# Designing a minibinder against adenosylcobinamide kinase

The target is adenosylcobinamide kinase from Eubacteriales, possibly a single domain of it.

Target sequence: MILIIGGAYCGKENFAREYFSVHPVDCTPEEALNAPAILNLHEILWTILELGESTDAYIEQLIMQNPEAVILCDEIGMGVVPVDCLERLWREATGRACYELAKNAEKVIRVVCGIPVFLKD

The site is a stretch of helices and loops where acidic side chains lie among hydrophobic ones. The binder is a helical miniprotein of 82 residues.

Starting sequence: SPMTTLDKRNALFLMKKYAKKFEGDARAELRKLAKEFIPAYHAGTEEGEKTMREIIAKQHDILKKNGGEEKHLAFLKKFIPN

Co-folded model of the target and the binder:
């Protein structure tokens, strides 16, 4: 498993294409469970939270069913703390998701202004 | 056929995905459908299930008219009432 994080429009997708030779796609929650590269994990987590369901359970399922995935996720929580309760839950859920994925990932990369920073391996 | 929890997650996700992709009335309608879908899901009733299927039928029509992907159209069609 490979985890690639960074801000929106930071160059994560281009880095994944160039360095790992993958094509990240905008997956539904079901598609992500068997996709080789997932563009949009943070948006999947948002949908799960809107339905009041466990993001932790979904991430556990993702790790079990798709252990070889290249996962791209936006960093949620850079900047001002949101006033909306769901956005706060989303920041927390995304943080927990990335923490669990990083434990199972062989590489963790943060992309900053198109520049990769290898946080793990 | 019965809708699973995963089917409902997929349907809501697709409303938001295509709302970001489409413009004008199609975007506005998909955003409205997503807002209506959430309370229908939380109702946990047969009436809520019927409402979700009606929303999916409208979603399917919007995607078909505006160039939704064939795999997503086929997925949604499974849940449209006769």
């Amino acid at each position: 498993m490979i985890l690639i994080i960074g801000g929106a429009y930071c160059g994560k997708e281009n880095f994944a294409r160039e360095y790992f030779s993958v094509h990240p796609v905008d997956c539904t929650p079901e598609e992500a469970l068997n996709a080789p590269a997932i563009l949009n994990l943070h948006e999947i987590l948002w949908t799960i939270l809107e339905l009041g369901e466990s993001t932790d359970a979904y991430i556990e399922q993702l790790i079990m069913q798709n252990p070889e995935a290249v996962i791209l996720c936006d960093e949620i929580g850079m900047g001002v703390v949101p006033v909306d309760c769901l956005e706060r839950l989303w920041r927390e859920a995304t943080g927990r998701a990335c923490y669990e994925l990083a434990k199972n990932a062989e590489k963790v990369i943060r992309v900053v202004c198109g520049i990769p920073v290898f946080l793990k391996d | 056929s019965p809708m699973t929890t995963l089917d409902k997650r997929n349907a809501l996700f697709l409303m938001k995905k295509y709302a970001k992709k489409f413009e004008g009335d199609a975007r506005a309608e998909l955003r409205k459908l997503a807002k209506e879908f959430i309370p229908a899901y939380h109702a946990g009733t047969e009436e809520g299930e019927k409402t979700m299927r009606e929303i999916i039928a409208k979603q399917h029509d919007i995607l078909k008219k505006n160039g939704g992907e064939e795999k997503h159209l086929a997925f949604l069609k499974k849940f449209i009432p006769n």

All structures and outcomes here are computational predictions, not measurements. Each variant applies its edits to the running best, initially the starting design.

## 1. p.Asn10Leu and p.Phe13Ala

In the binder's first helix, Asn10 hydrogen-bonds to target Glu30, while Phe13 packs against Cys27, Thr28, Pro29, Glu43, Ile44 and Thr47. The variant ranks lower than the start. Both replacements touch only Thr28, so lost hydrogen bonds and an emptied pocket may each contribute.

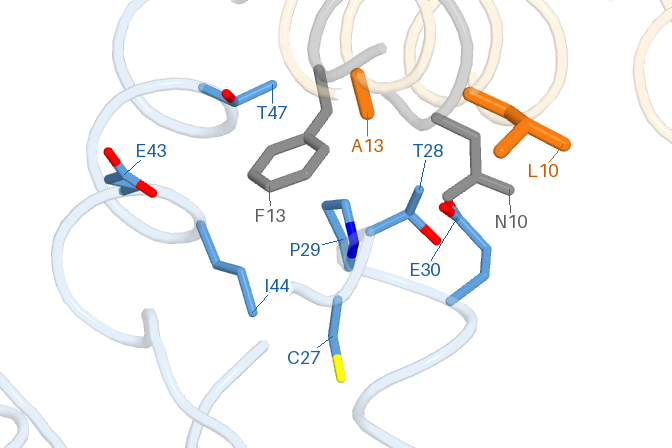
The edits p.Phe13Ala and p.Asn10Leu near Thr28, Pro29 and Glu30, with old side chains gray, new ones orange and target residues blue. Here and below, any dashes link polar atoms that lie close in one sampled model; some don't hold up in repeat predictions, and the text doesn't count them.

## 2. p.Thr5Ile, p.Leu12Met and p.Lys71His

First-helix Thr5 grazes target Glu53, and Leu12 rests on Thr47 and Leu51. Fourth-helix Lys71 forms a salt bridge with target Glu31. The edits are predicted to be neutral. Ile5 stays peripheral, Met12 also reaches Glu50, and His71 loses the bridge, suggesting small or offsetting effects.

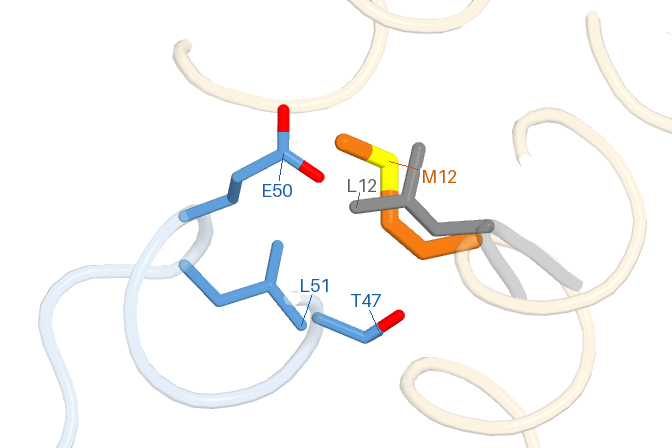
The edit p.Leu12Met beside target Thr47, Glu50 and Leu51.

## 3. p.Arg9His and p.Phe13Glu

Binder Arg9, in the first helix, lies against target Pro29 and Leu51 and pairs with Glu53; Phe13 fills its pocket. Predicted binding is much weaker. His9 loses the salt bridge. Glu13 hydrogen-bonds to Thr47 but brings negative charge close to target Glu43, a likely source of repulsion.

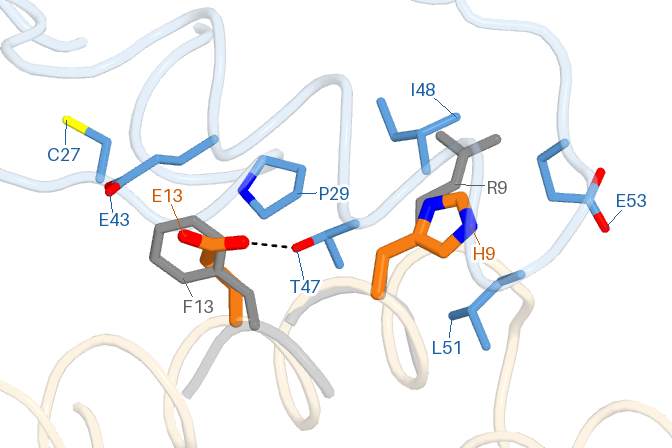
The edits p.Phe13Glu and p.Arg9His among target Glu43, Thr47 and Glu53.

## 4. p.Arg9Pro, p.Phe13Leu and p.Leu14Ile

Binder Arg9 and Phe13 both touch target Pro29, and neighbouring Leu14 touches Thr28. This variant scores level with the running best. Pro9 retains only Leu51, Ile14 keeps Thr28, and Leu13 holds Pro29, Ile44 and Thr47. Leucine apparently preserves enough hydrophobic packing, and the Arg9 salt bridge seems dispensable.

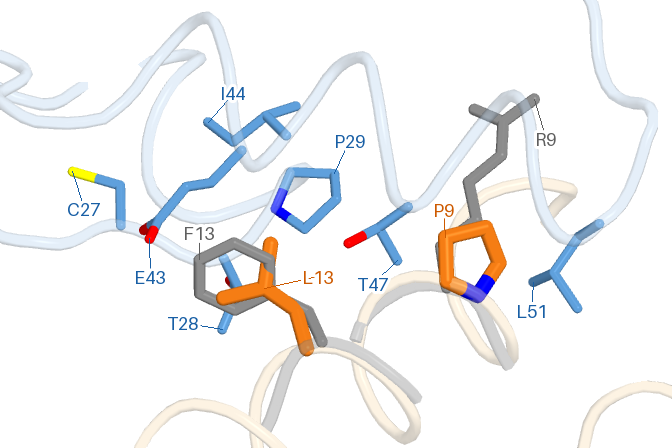
The edits p.Phe13Leu and p.Arg9Pro near target Pro29, Ile44 and Leu51.

## 5. p.Phe13Ile and p.Lys16Arg

One helical turn beyond the pocket-filling Phe13, binder Lys16 lies on target Trp46 and forms a salt bridge with Glu50. The result ranks worse. The binder shifts, leaving Ile13 on Thr28 alone and Arg16 with just the bridge. Isoleucine, branched close to the backbone, may fit less well than leucine.

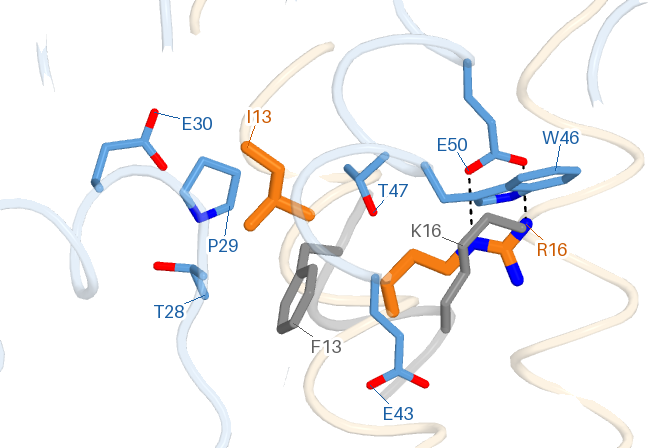
The edits p.Phe13Ile and p.Lys16Arg with target Thr28, Trp46 and Glu50.

## 6. p.Thr5Phe and p.Phe13Ile

Binder Thr5 only brushes target Glu53, whereas Phe13 sits between a target loop and helix. The variant scores far below the running best. Its placement is too uncertain to read contacts from. Ile13 is again a suspect, though Phe5 may add to the loss.

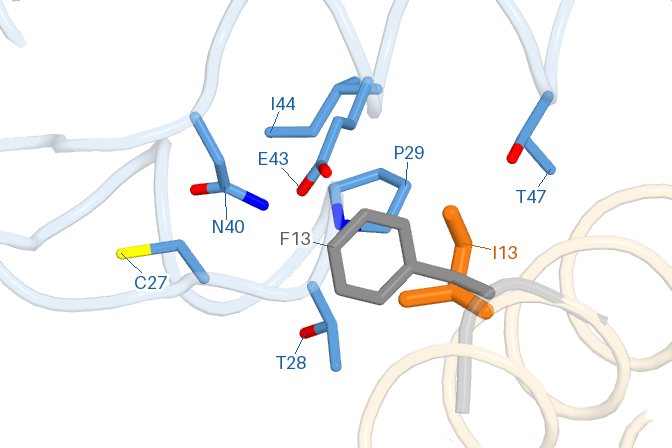
The edit p.Phe13Ile with target Pro29, Ile44 and Thr47.

## 7. p.Lys71Glu and p.Phe75Tyr

On the binder's fourth helix, Lys71 pairs with target Glu31 and Phe75 skims Glu30. The ranking is essentially unchanged. Tyr75 remains marginal, and Glu71 now faces a like charge. Tolerance of that reversal suggests the salt bridge contributes little.

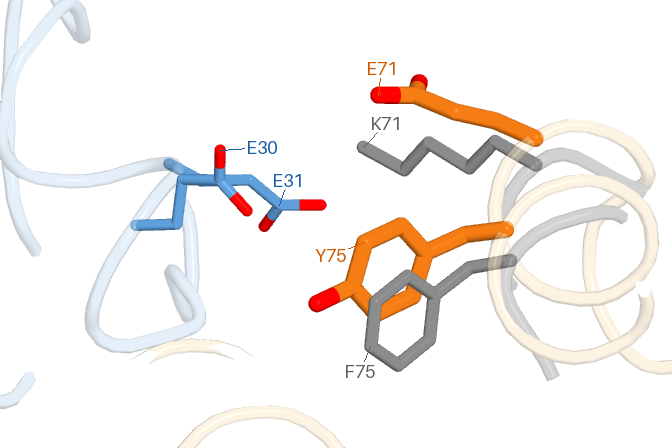
The edits p.Lys71Glu and p.Phe75Tyr opposite target Glu30 and Glu31.

## 8. p.Leu6Glu and p.Lys17Asp

Along the binder's first helix, Leu6 covers target Pro29 and Glu30, and Lys17 forms a salt bridge with Asp26. Predicted binding stays about the same. Glu6 finds no lasting partner, and Asp17 sits near the acidic Asp26 and Glu43. Solvent exposure may soften the repulsion.

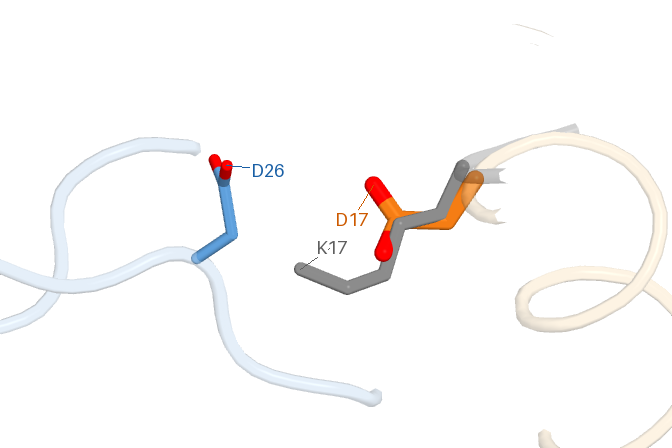
The edit p.Lys17Asp near target Asp26.

## 9. p.Leu6Gly, p.Phe13His and p.Lys17Glu

Binder Leu6 and Phe13 share target Pro29, while Lys17 pairs with Asp26. Together, the edits are predicted to be deleterious. Gly6 scarcely reaches the target and Glu17 faces like charges. His13 keeps most pocket contacts and hydrogen-bonds to Thr47 and the Cys27 backbone. Burying this more polar ring may be costly, or glycine may loosen the helix.

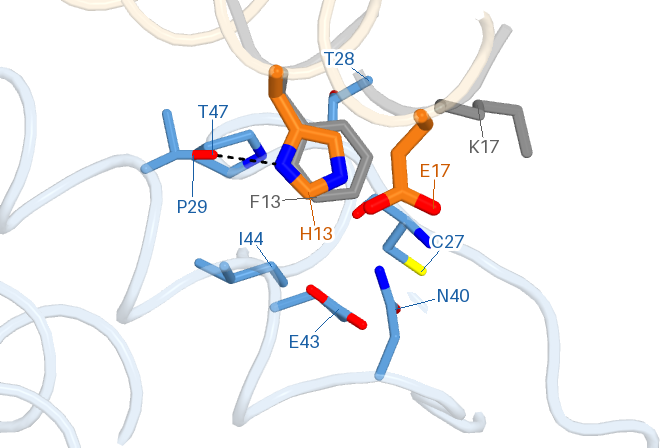
The edits p.Phe13His and p.Lys17Glu near target Cys27, Glu43 and Thr47.

## 10. p.Leu6Tyr and p.Leu14Phe

Binder Leu6 rests on target Pro29 and Glu30, and Leu14 on Thr28. The variant ranks lower. Tyr6 trades its packing for a hydrogen bond to target Gln61, Phe14 stays on Thr28, and binder Lys17 loses its salt bridge. Either ring may be too bulky, but the contacts do not settle the cause.

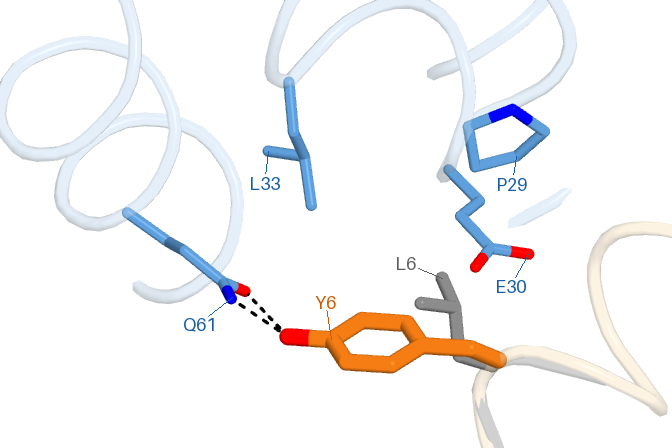
The edit p.Leu6Tyr with target Pro29, Glu30 and Gln61.

## 11. p.Leu14Ala and p.His42Asn

Binder Leu14 touches target Thr28. From the second helix, His42 packs against target Leu51 and hydrogen-bonds to the Glu50 backbone. Predicted binding is far weaker, and no reliable arrangement of the complex emerges. Both edits shrink side chains, possibly removing support on either side of the site.

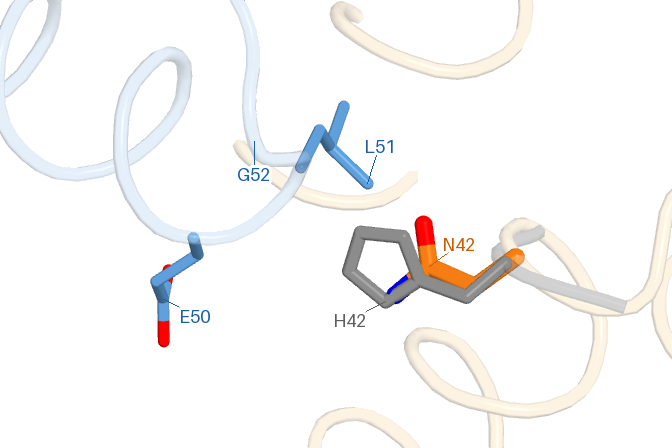
The edit p.His42Asn by target Glu50, Leu51 and Gly52.

## 12. p.Lys8Met, p.Phe13Tyr and p.Tyr41Phe

Binder Lys8 grazes target Leu51, and Phe13 occupies the pocket. Second-helix Tyr41 lies on Leu51 and hydrogen-bonds to Glu53. The variant ranks higher and becomes the running best, carrying all three edits forward.

Tyr13 keeps the phenylalanine's packing and adds hydrogen bonds to target Asp26 and Asn40. Met8 remains marginal, while Phe41 packs on Leu51 and Glu53. A hydroxyl that finds polar partners without displacing the ring is a plausible explanation, although no variant isolates it.

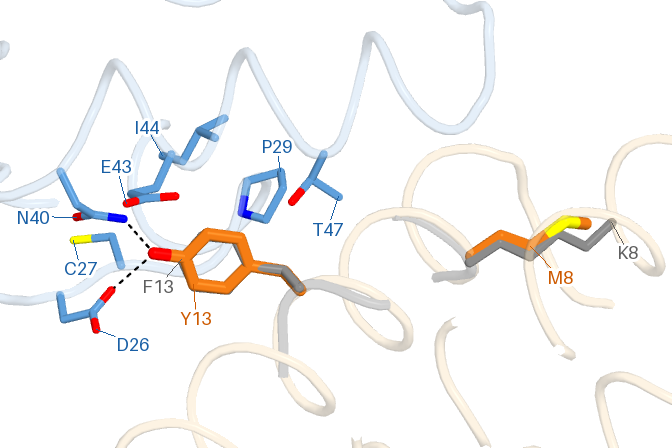
The edits p.Phe13Tyr and p.Lys8Met with target Asp26, Asn40 and Ile44.

## 13. p.Asn10Tyr and p.Tyr13Trp

Binder Asn10 hydrogen-bonds to target Glu30, and Tyr13 to Asp26 and Asn40. This variant ranks much worse than the running best. The model cannot place it with confidence. Larger side chains on successive helical turns may overcrowd the target loop.

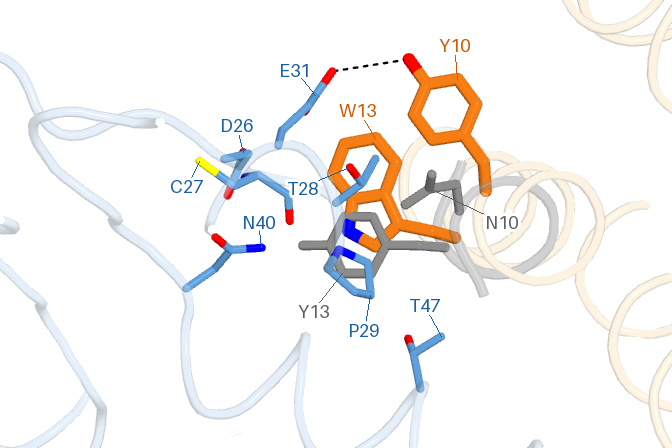
The edits p.Tyr13Trp and p.Asn10Tyr near target Asp26, Thr28 and Asn40.

## 14. p.Leu12Tyr and p.Lys16Phe

Binder Leu12 contacts target Thr47 and Leu51, and Lys16 pairs with Glu50. The edits are predicted to be beneficial, and both enter the running best.

Tyr12 keeps the leucine's contacts and adds packing and a hydrogen bond with Glu50. Phe16 gives up the salt bridge and lies against target Glu43, Trp46 and Thr47. The rings probably cover this helix more fully, with tyrosine taking over as Glu50's polar partner.

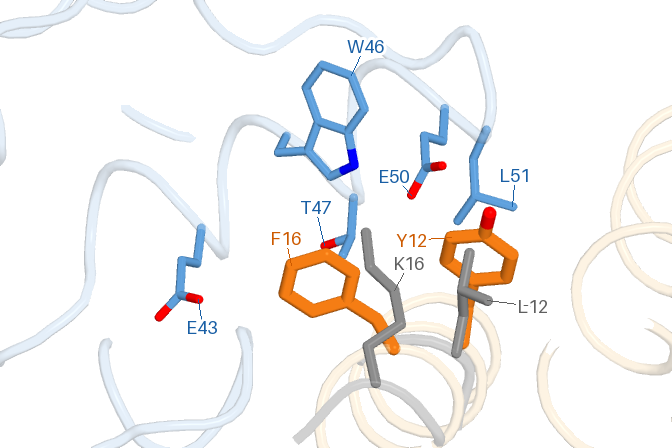
The edits p.Leu12Tyr and p.Lys16Phe against target Trp46, Thr47 and Glu50.

## 15. p.Asn10Ser and p.His72Asp

Binder Asn10 hydrogen-bonds to both the side chain and backbone of target Glu30. Fourth-helix His72 now only skims Thr28 and Glu31. The variant scores above the running best and replaces it, with both edits retained.

Ser10 keeps the backbone hydrogen bond and packs on Thr28, so a smaller polar residue may sit more comfortably here. Asp72 approaches the like-charged Glu31, which offers no obvious explanation for the gain.

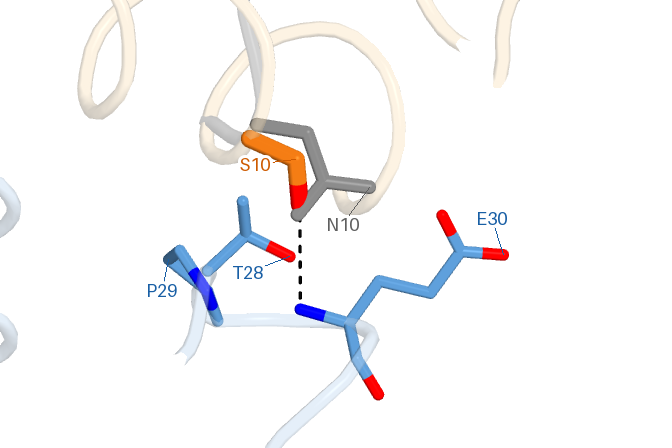
The edit p.Asn10Ser beside target Thr28, Pro29 and Glu30.

## 16. p.Ser10His and p.Asp72Phe

Binder Ser10 bonds to the backbone of target Glu30, and Asp72 sits near Glu31. Predicted binding is much weaker. His10 touches Thr28 but loses the hydrogen bond, Phe72 hardly reaches Glu31, and binder Leu6 leaves target Pro29 and Leu33. Crowding at position 10 would fit the earlier leucine and tyrosine results, though Phe72 may share responsibility.

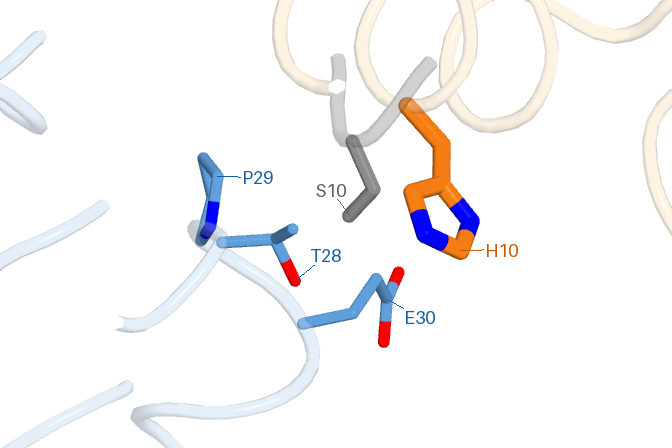
The edit p.Ser10His beside target Thr28, Pro29 and Glu30.

## The final design

Variant 15 is the best overall, ranking far above the start with a confidently predicted interface. It carries p.Lys8Met, p.Asn10Ser, p.Leu12Tyr, p.Phe13Tyr, p.Lys16Phe, p.Tyr41Phe and p.His72Asp.

Final sequence: SPMTTLDMRSAYYLMFKYAKKFEGDARAELRKLAKEFIPAFHAGTEEGEKTMREIIAKQHDILKKNGGEEKDLAFLKKFIPN

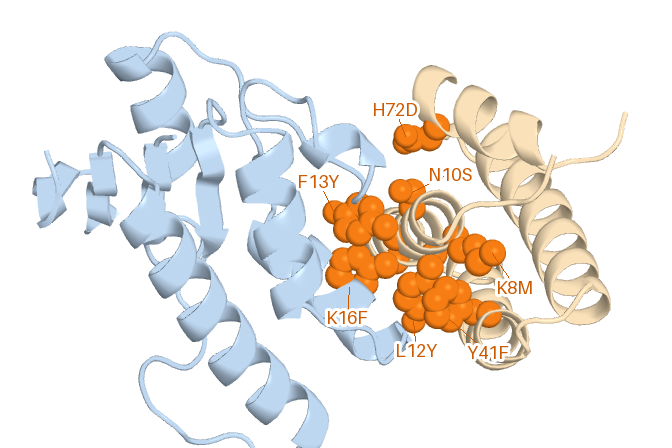
The final complex, with the target pale blue, the binder pale orange and side chains that differ from the start as orange spheres.

## What the predictions favor

The binder's first helix carries most of the interface. Edits were always combined, so individual preferences are inferred. At position 13, the predictions favor tyrosine, which packs among target Pro29, Ile44 and Thr47 while hydrogen-bonding to Asp26 and Asn40. Phenylalanine and leucine appear tolerated; variants with alanine, isoleucine, glutamate, histidine or tryptophan rank lower.

Binder position 10 appears to need a small polar side chain that reaches the Glu30 backbone, with bulk best avoided. At positions 12 and 16, tyrosine and phenylalanine are favored against the target helix bearing Trp46 and Glu50. Keeping a medium-sized aliphatic residue at 14, an aromatic ring at 41 and histidine at 42 is consistent with the rankings.

Although the site is acidic, salt bridges from binder positions 9, 16, 17 and 71 all appear expendable. The predictions tolerate negative charge at the edges, disfavor it in the pocket, and favor close-fitting rings with well-placed hydrogen bonds.